# Designing a minibinder for a bacterial Fido domain-containing protein

The target is a Fido domain-containing protein from bacteria.

Target sequence: MEGSKLTHDQTRYIYETNTVGKGDLNVDDIVETANHFRCIDIVIDNVNKQLSEALIKKLHLTLKNGTTDSRKNWFVVGGYKKLPNQVGGKDTVLPENVEERISSLIKKYNETKPKTFDEILDFHYKFEKTHPFQDGNGRVGRLIMLKECLKNNVVPFIIDENLKMFYYRGLSEWENEKGYLRDTCLTGQDTVKKYLDYFRIPYED

Starting binder sequence: MDDSELMELAIAALIARRAEKGEVGPIEIKQEGEGNYKLRIEDSDKEIELKNVSVIELSMAVSEEMKKALQ

This is the structural model for those sequences.
Amino acid sequence: MEGSKLTHDQTRYIYETNTVGKGDLNVDDIVETANHFRCIDIVIDNVNKQLSEALIKKLHLTLKNGTTDSRKNWFVVGGYKKLPNQVGGKDTVLPENVEERISSLIKKYNETKPKTFDEILDFHYKFEKTHPFQDGNGRVGRLIMLKECLKNNVVPFIIDENLKMFYYRGLSEWENEKGYLRDTCLTGQDTVKKYLDYFRIPYED
Amino acid sequence: MDDSELMELAIAALIARRAEKGEVGPIEIKQEGEGNYKLRIEDSDKEIELKNVSVIELSMAVSEEMKKALQ
């Protein structure tokens, strides 16, 4: 998702830290696929539980365990970033402020029930703007959205290659115009609805 | 594998779990031992047997059926 928006510094970072092992890249694909399914199990097992910092860290721990990033001294698997990072070329919350920012975000999010689609997207926006992990923020954020969609009886959605630029635009414009992200995610929901229709799984439209 | 493909496999895994419980159609999935599955598609006389497969491989099989939803 982030590859089309990489800066020169982000590109150098990726090149220096992971591209050296092209065979390692193939291993990471296998490992991350398996880890992603383990994250899906975690999501399903915790669907009805209130979102928590512990759950978010558990998803990151599971997702990045055994990957090449896990071997780097500065990369904390299951813990928050040690180095400043960017999303979409913009600065994010500094490492020393992440824990308080995420704790406050979750506390605020949990003050209301049930969650609307916009509230799930608003949490996602604020989570990605904080960018609490050294890497894997997009995947963890989308896993959180999957969990919260399932919990709140919202059909989940897929952001494919065709929607990627609109998704990024939606995130960058969320505070000014919520329609961009909302419409992009609703379009990604249409694909899932076609799957559900084909398999005769009922859902609320 | 990119992010959208991983999420499609996540949806396939959710569908597979429901199919194992008999909660979806047109696909039926029967587990016949660890890693062994029989998949039946409604309106087909044939069964697909998956032997010694991981959860990921089962989800990939379901994902192939999902592609028919977009045709």

All structures and outcomes here come from computer prediction, and none has been measured in an experiment.

## 1. What does E8A do in the first helix?

The binder's Glu8 rests against target Ile158 and hydrogen-bonds to Tyr195. Cutting it back to alanine brings a large predicted loss, so the starting design remains the current lead. The variant cannot be placed reliably on the target. Alanine has neither the reach nor the polar tip of glutamate, which probably costs it both interactions.

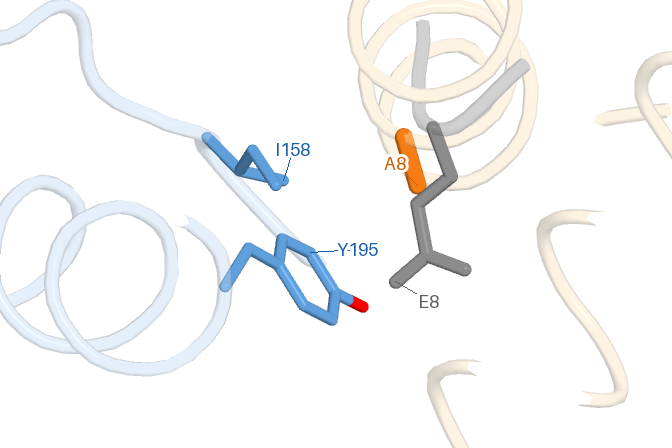
E8A is shown beside target Ile158 and Tyr195, with the old side chain in gray, the new one in orange and target residues in blue. Dashes in these pictures mark polar contacts in a single prediction; a bond that most other predictions lack is treated as absent in the text.

## 2. How does S59L fare in the second helix?

The binder's Ser59 has no consistent contact with the target. With leucine there, computed binding drops steeply and the mutation is discarded. No dependable binding arrangement emerges, so contacts cannot explain the result, though a larger side chain may not fit.

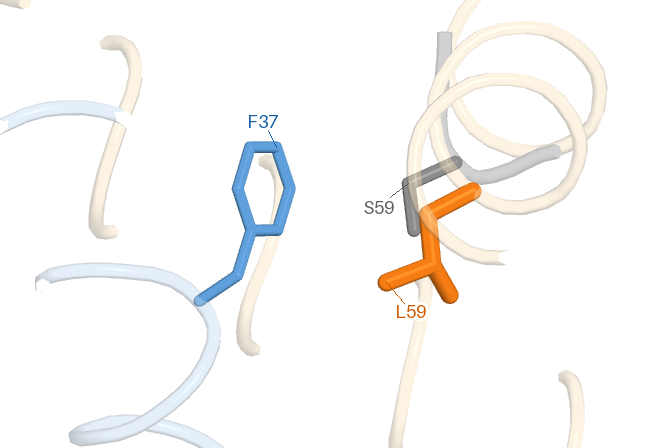
S59L is shown with target Phe37.

## 3. What happens with I56Q?

In the binder's second helix, Ile56 lies against target Phe37. Glutamine gives a predicted loss and is not kept. It still touches Phe37 and adds a hydrogen bond to target Asp41, while binder Arg17 gains a salt bridge to Asp45. The aromatic ring seems to prefer a hydrocarbon neighbor, and the new polar contacts do not compensate.

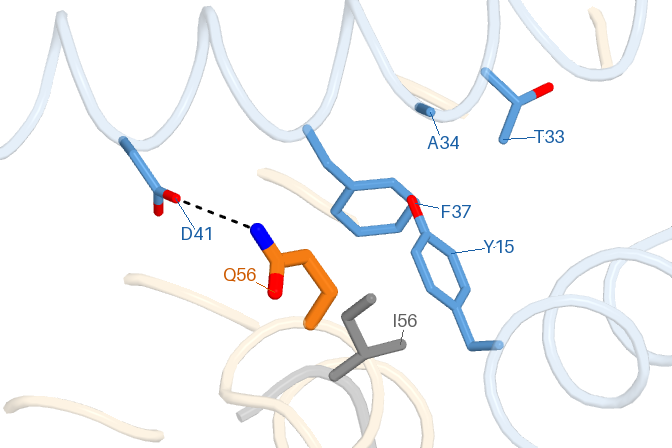
I56Q is shown among target Tyr15, Thr33, Ala34, Phe37 and Asp41.

## 4. What is the effect of A69V?

Near the end of the binder's second helix, Ala69 nestles against target Tyr195 and Tyr198. Computed binding goes down with valine, so alanine stays. Valine keeps both tyrosines and also reaches target Lys194, but binder Lys68 loses Tyr198. The branched side chain may nudge the helix off a close fit.

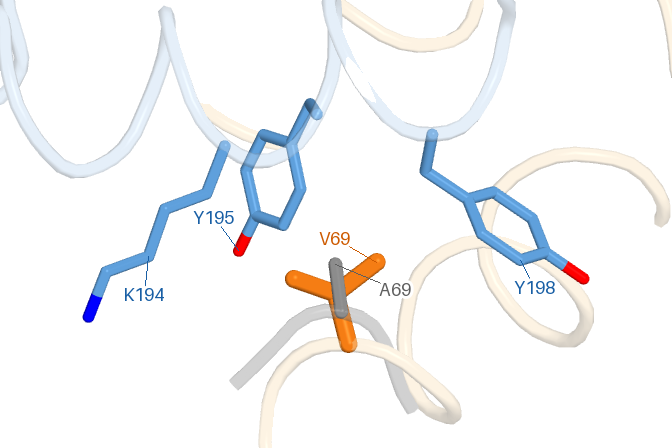
A69V is shown with target Lys194, Tyr195 and Tyr198.

## 5. What comes of I15Q/R17Q/E42K?

In the binder's first helix, Ile15 contacts target Phe199, while Arg17 forms a salt bridge with Asp41 and leans on Ile44. The binder's loop residue Glu42 pairs with target Arg200. The combination is rejected after a large predicted loss.

Its position on the target is uncertain. A hydrophobic side chain turns polar, one charge disappears and another reverses, and any of these could be responsible.

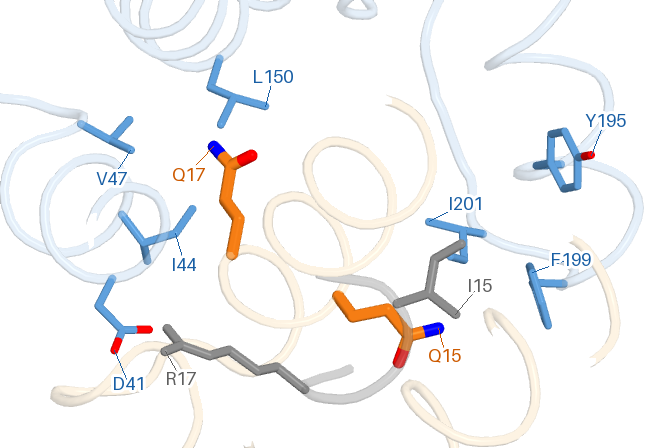
I15Q and R17Q are shown with target residues including Asp41, Ile44 and Phe199.

## 6. How does the second helix respond to I56F/E65Y/M66Y?

Binder Ile56 touches target Phe37. Binder Glu65 hydrogen-bonds to Tyr198 and lies against both it and Phe199, and Met66 contacts Tyr195 and Phe199. Computed binding falls sharply, leaving the current lead unchanged.

The binder shifts on the target. Phe56 extends to target Arg12 and Tyr15, Tyr66 to Lys194 and Tyr198, and binder Val62 meets Phe199. However, Tyr65 only packs against Tyr198, binder Lys68 loses that ring, and Ala69 and Leu70 leave Tyr195. The added rings may collectively be too bulky.

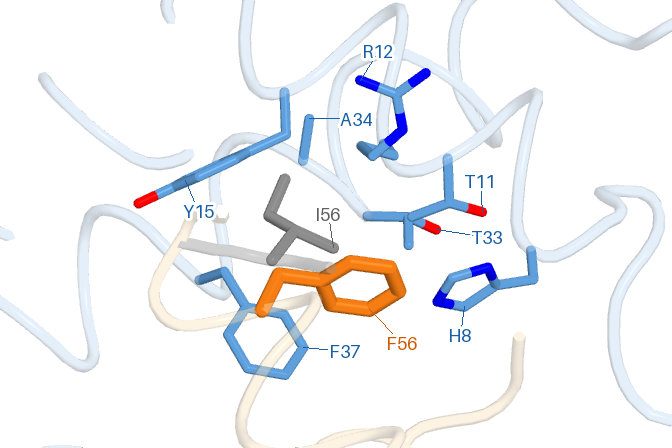
I56F is shown with target residues including Arg12, Tyr15 and Phe37.

## 7. Where does R17Q/R18P/I56S take the design?

Binder Arg17 engages target Asp41 and Ile44, Arg18 rests on Ile201, and Ile56 meets Phe37. This trial ends in a large predicted loss and is set aside. The prediction settles on no trustworthy complex. Proline may disrupt the first helix, but the lost charges and smaller side chain at position 56 are also plausible causes.

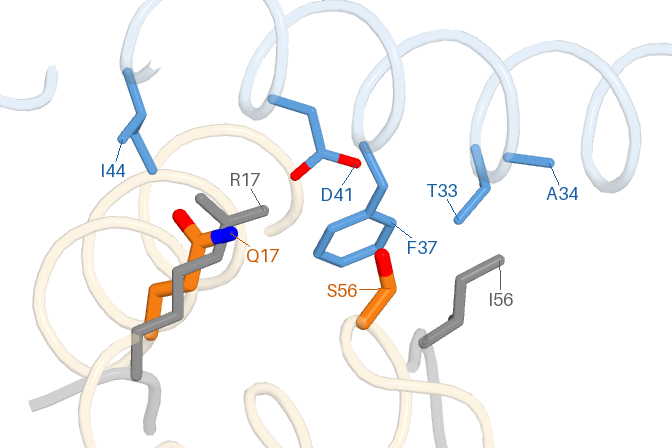
I56S and R17Q are shown with target residues including Phe37, Asp41 and Ile44, with the variant laid onto the earlier design's pose.

## 8. What does D3N change?

At the start of the binder's first helix, Asp3 forms salt bridges with target Arg139 and Arg142 and packs against the former. Asparagine leaves computed binding about level, and the current lead keeps aspartate. Asn3 touches and hydrogen-bonds to Arg142, suggesting that a small, neutral polar group can stand in for the charge.

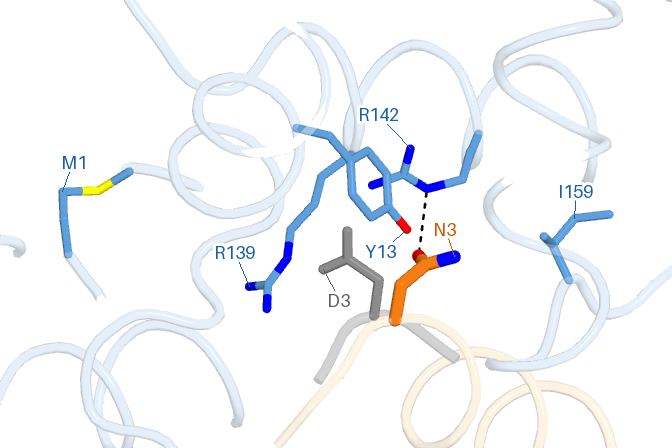
D3N is shown with target residues including Arg139 and Arg142.

## 9. How does V55T turn out?

Val55, in the binder's second helix, makes no regular contact with the target. Threonine delivers a predicted gain, and this variant becomes the current lead.

Thr55 only grazes target Phe37 and Asp41, while binder Arg17 picks up a salt bridge to Asp45. That bridge may help, but it also appeared with I56Q, a predicted loss, so the contacts do not fully explain the result.

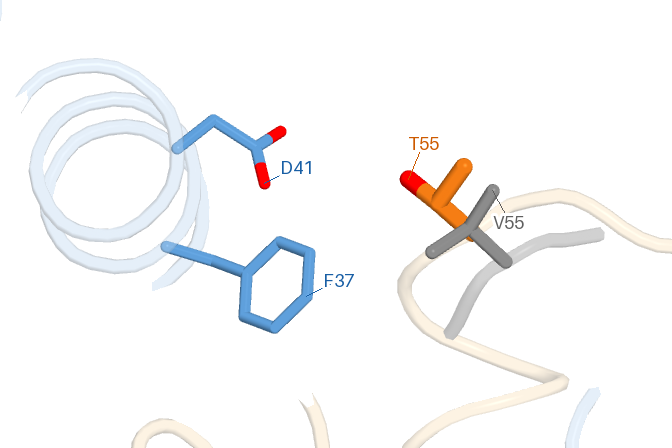
V55T is shown with target Phe37 and Asp41.

## 10. What follows from D3W?

Binder Asp3 pairs with target Arg139 and Arg142. Putting tryptophan there sends computed binding far down, and the mutation is dropped.

Trp3 spreads across target Arg142, Met145, Phe157, Ile159 and Tyr167, and binder Met1 reaches Thr33. Far away, however, binder Glu65 loses Tyr198 and Phe199. Since neutral asparagine was tolerated, the likelier problem is bulk that changes how the binder sits.

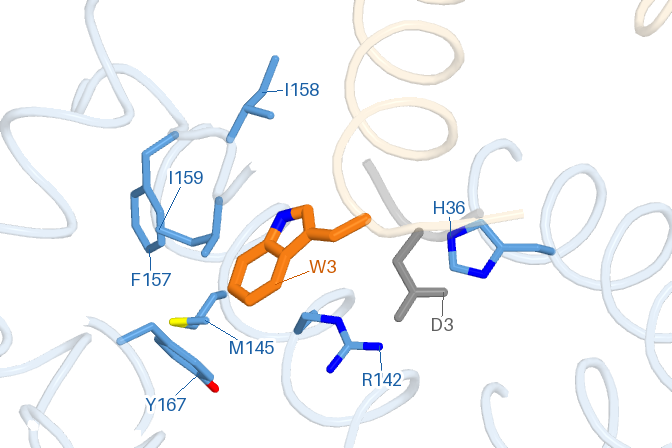
D3W is shown with target residues including Arg142, Met145, Phe157, Ile159 and Tyr167.

## 11. What results from M7Q/E20L/I56L?

In the binder's first helix, Met7 contacts target Leu146 and Ile158, while Glu20 has no lasting partner on the target. Ile56 sits against target Phe37. Computed binding goes up, and all three mutations enter the current lead.

Gln7 keeps Ile158 and hydrogen-bonds to the target backbone at Phe157 and Ile159. Leu56 preserves the Phe37 contact, and Leu20 stays clear of the interface. Binder Asp3 stops packing against Arg139 but retains its salt bridges. An amide suits exposed loop backbone, making Gln7 a plausible contributor, although no trial isolates it.

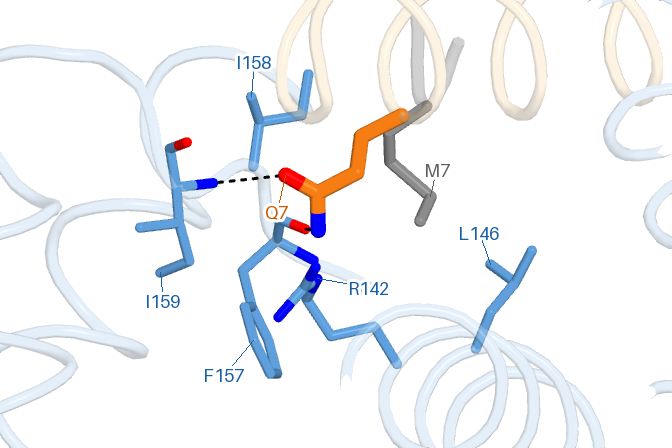
M7Q is shown with target residues including Leu146, Phe157, Ile158 and Ile159.

## 12. How does E8R/R18I/L56R compare?

Binder Glu8 now lies against target Ile158 and Tyr195, hydrogen-bonding to the latter. Arg18 touches target Ile201, and Leu56 touches Phe37. A large predicted loss rules the combination out.

Each replacement keeps its packing partners, but the Tyr195 hydrogen bond disappears, as does binder Gln7's bond to Phe157. Binder Ile11 trades Tyr195 for Ile158, and Ile15 gains Ile201. The missing bonds and a charge beside Phe37 may both matter, but their effects cannot be separated.

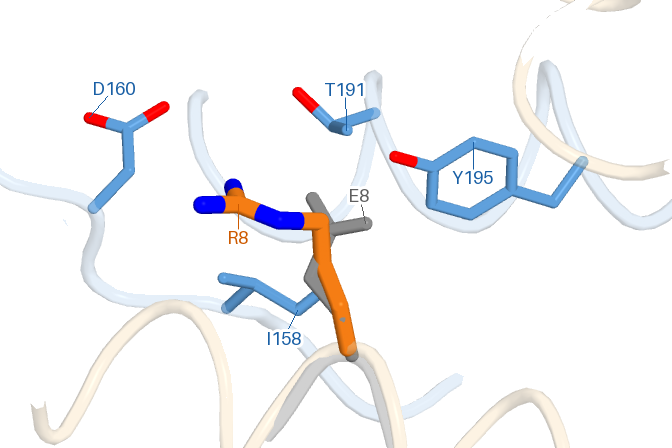
E8R is shown with target Ile158, Asp160, Thr191 and Tyr195.

## 13. What does E8L do on its own?

This trial replaces only binder Glu8, with its packing on target Ile158 and Tyr195 and its hydrogen bond to the tyrosine. The result is a predicted loss, so glutamate remains.

Leucine touches both residues but cannot form the bond. Binder Ile11 also loses target Pro156 and Tyr195, and Glu65 loses its hydrogen bond to Tyr198. Glutamate's polar tip appears to help align the wider interface.

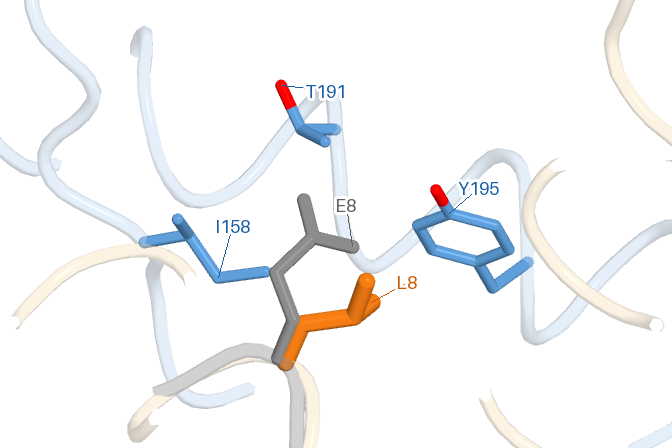
E8L is shown with target Ile158, Thr191 and Tyr195.

## 14. How does E8A behave in the current lead?

The first trial's mutation returns in a changed binder, again removing Glu8's hold on target Ile158 and Tyr195. Computed binding goes down, though less drastically than before, and the variant is not adopted.

Ala8 merely brushes Ile158, and binder Glu65 loses Tyr198 and Phe199. The mutations accepted since the first trial may cushion the change.

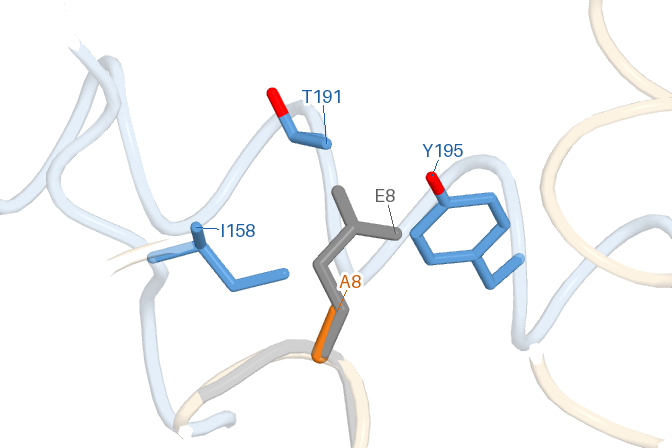
E8A is shown with target Ile158, Thr191 and Tyr195.

## 15. What happens with A10F/G25R/V62E?

Ala10, in the binder's first helix, sits against target Ile40. The binder's loop residue Gly25 makes a backbone-to-backbone hydrogen bond with target Phe199, which Val62 in the second helix lightly touches. The predicted loss is large, and the current lead stands.

No reliable complex is found. Crowding at Ile40, an altered loop or a charge near Phe199 could each contribute.

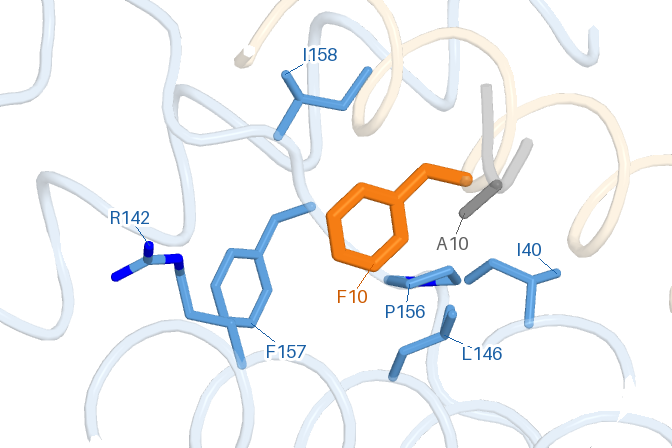
A10F is shown with target residues including Ile40, Leu146 and Phe157.

## 16. What is the effect of T55L?

Binder Thr55 skims target Phe37 and Asp41. Leucine makes little difference to computed binding, so threonine stays. Leu55 rests more fully on Phe37 without an evident benefit. Threonine's hydroxyl therefore seems dispensable, and simple polarity does not explain its earlier advantage over valine.

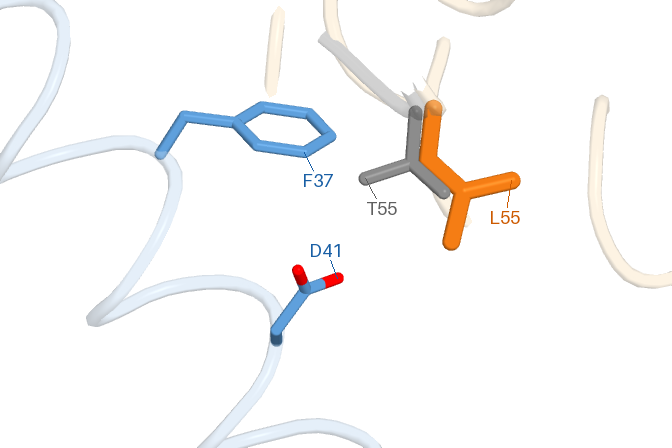
T55L is shown with target Phe37 and Asp41.

## 17. How does G25P affect the loop?

Binder Gly25 hydrogen-bonds through its backbone to target Phe199. With proline, computed binding is essentially unchanged, and glycine is retained.

Proline has no backbone NH to donate and makes only glancing contact with target Phe199 and Arg200. Neighboring binder Pro26 exchanges Tyr198 for Arg200. That contact or a stiffer loop may offset the missing bond.

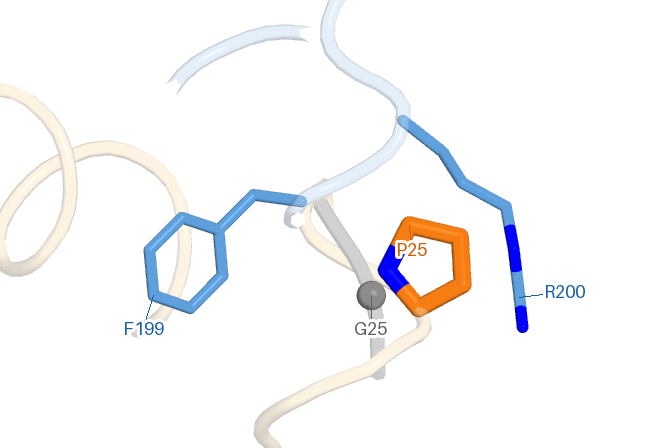
G25P is shown with target Phe199 and Arg200.

## Which design comes out best, and what does this target want?

The best design comes from trial 11. It carries M7Q/E20L/V55T/I56L and shows a large predicted gain over the start, with a confidently modelled interface.

Final binder sequence: MDDSELQELAIAALIARRALKGEVGPIEIKQEGEGNYKLRIEDSDKEIELKNVSTLELSMAVSEEMKKALQ

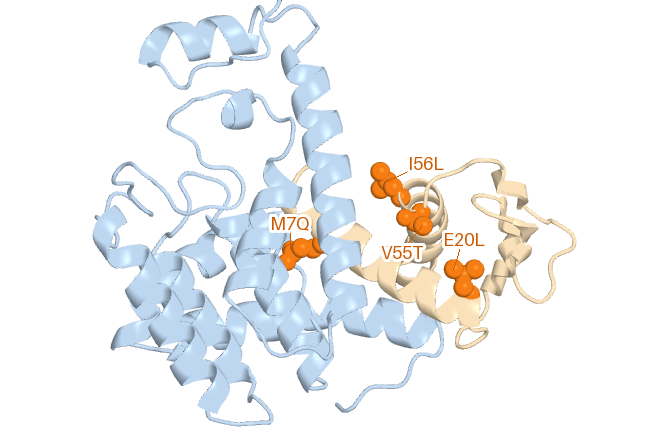
The final complex is shown with the target in pale blue, the binder in pale orange and side chains that differ from the start as orange spheres.

Along the binder's first helix, the predictions favor glutamate at position 8, bonded to target Tyr195, and a small polar residue at position 3, near Arg142. Gln7 suits the target backbone at Phe157 and Ile159, though its support comes from a combined trial. Binder Ala10, Ile11, Leu14 and Ile15 supply hydrophobic contacts, while Arg17 pairs with target Asp41 and Asp45 and Glu42 with Arg200. None of these last six positions was changed alone.

In the second helix, the predictions favor isoleucine or leucine at position 56 against target Phe37, threonine or leucine at 55, serine at 59 and alanine at 69. Binder Glu65, Met66, Lys68 and Leu70 help cover the target's aromatic patch of Tyr195, Tyr198 and Phe199, and several predicted losses coincide with weakened contact there.

The predictions argue against replacing Glu8 with a nonpolar residue, putting glutamine at 56, or adding bulk such as tryptophan at 3, leucine at 59 or valine at 69. They tend to favor a close fit that preserves contacts along both helices over extra contacts at any one spot.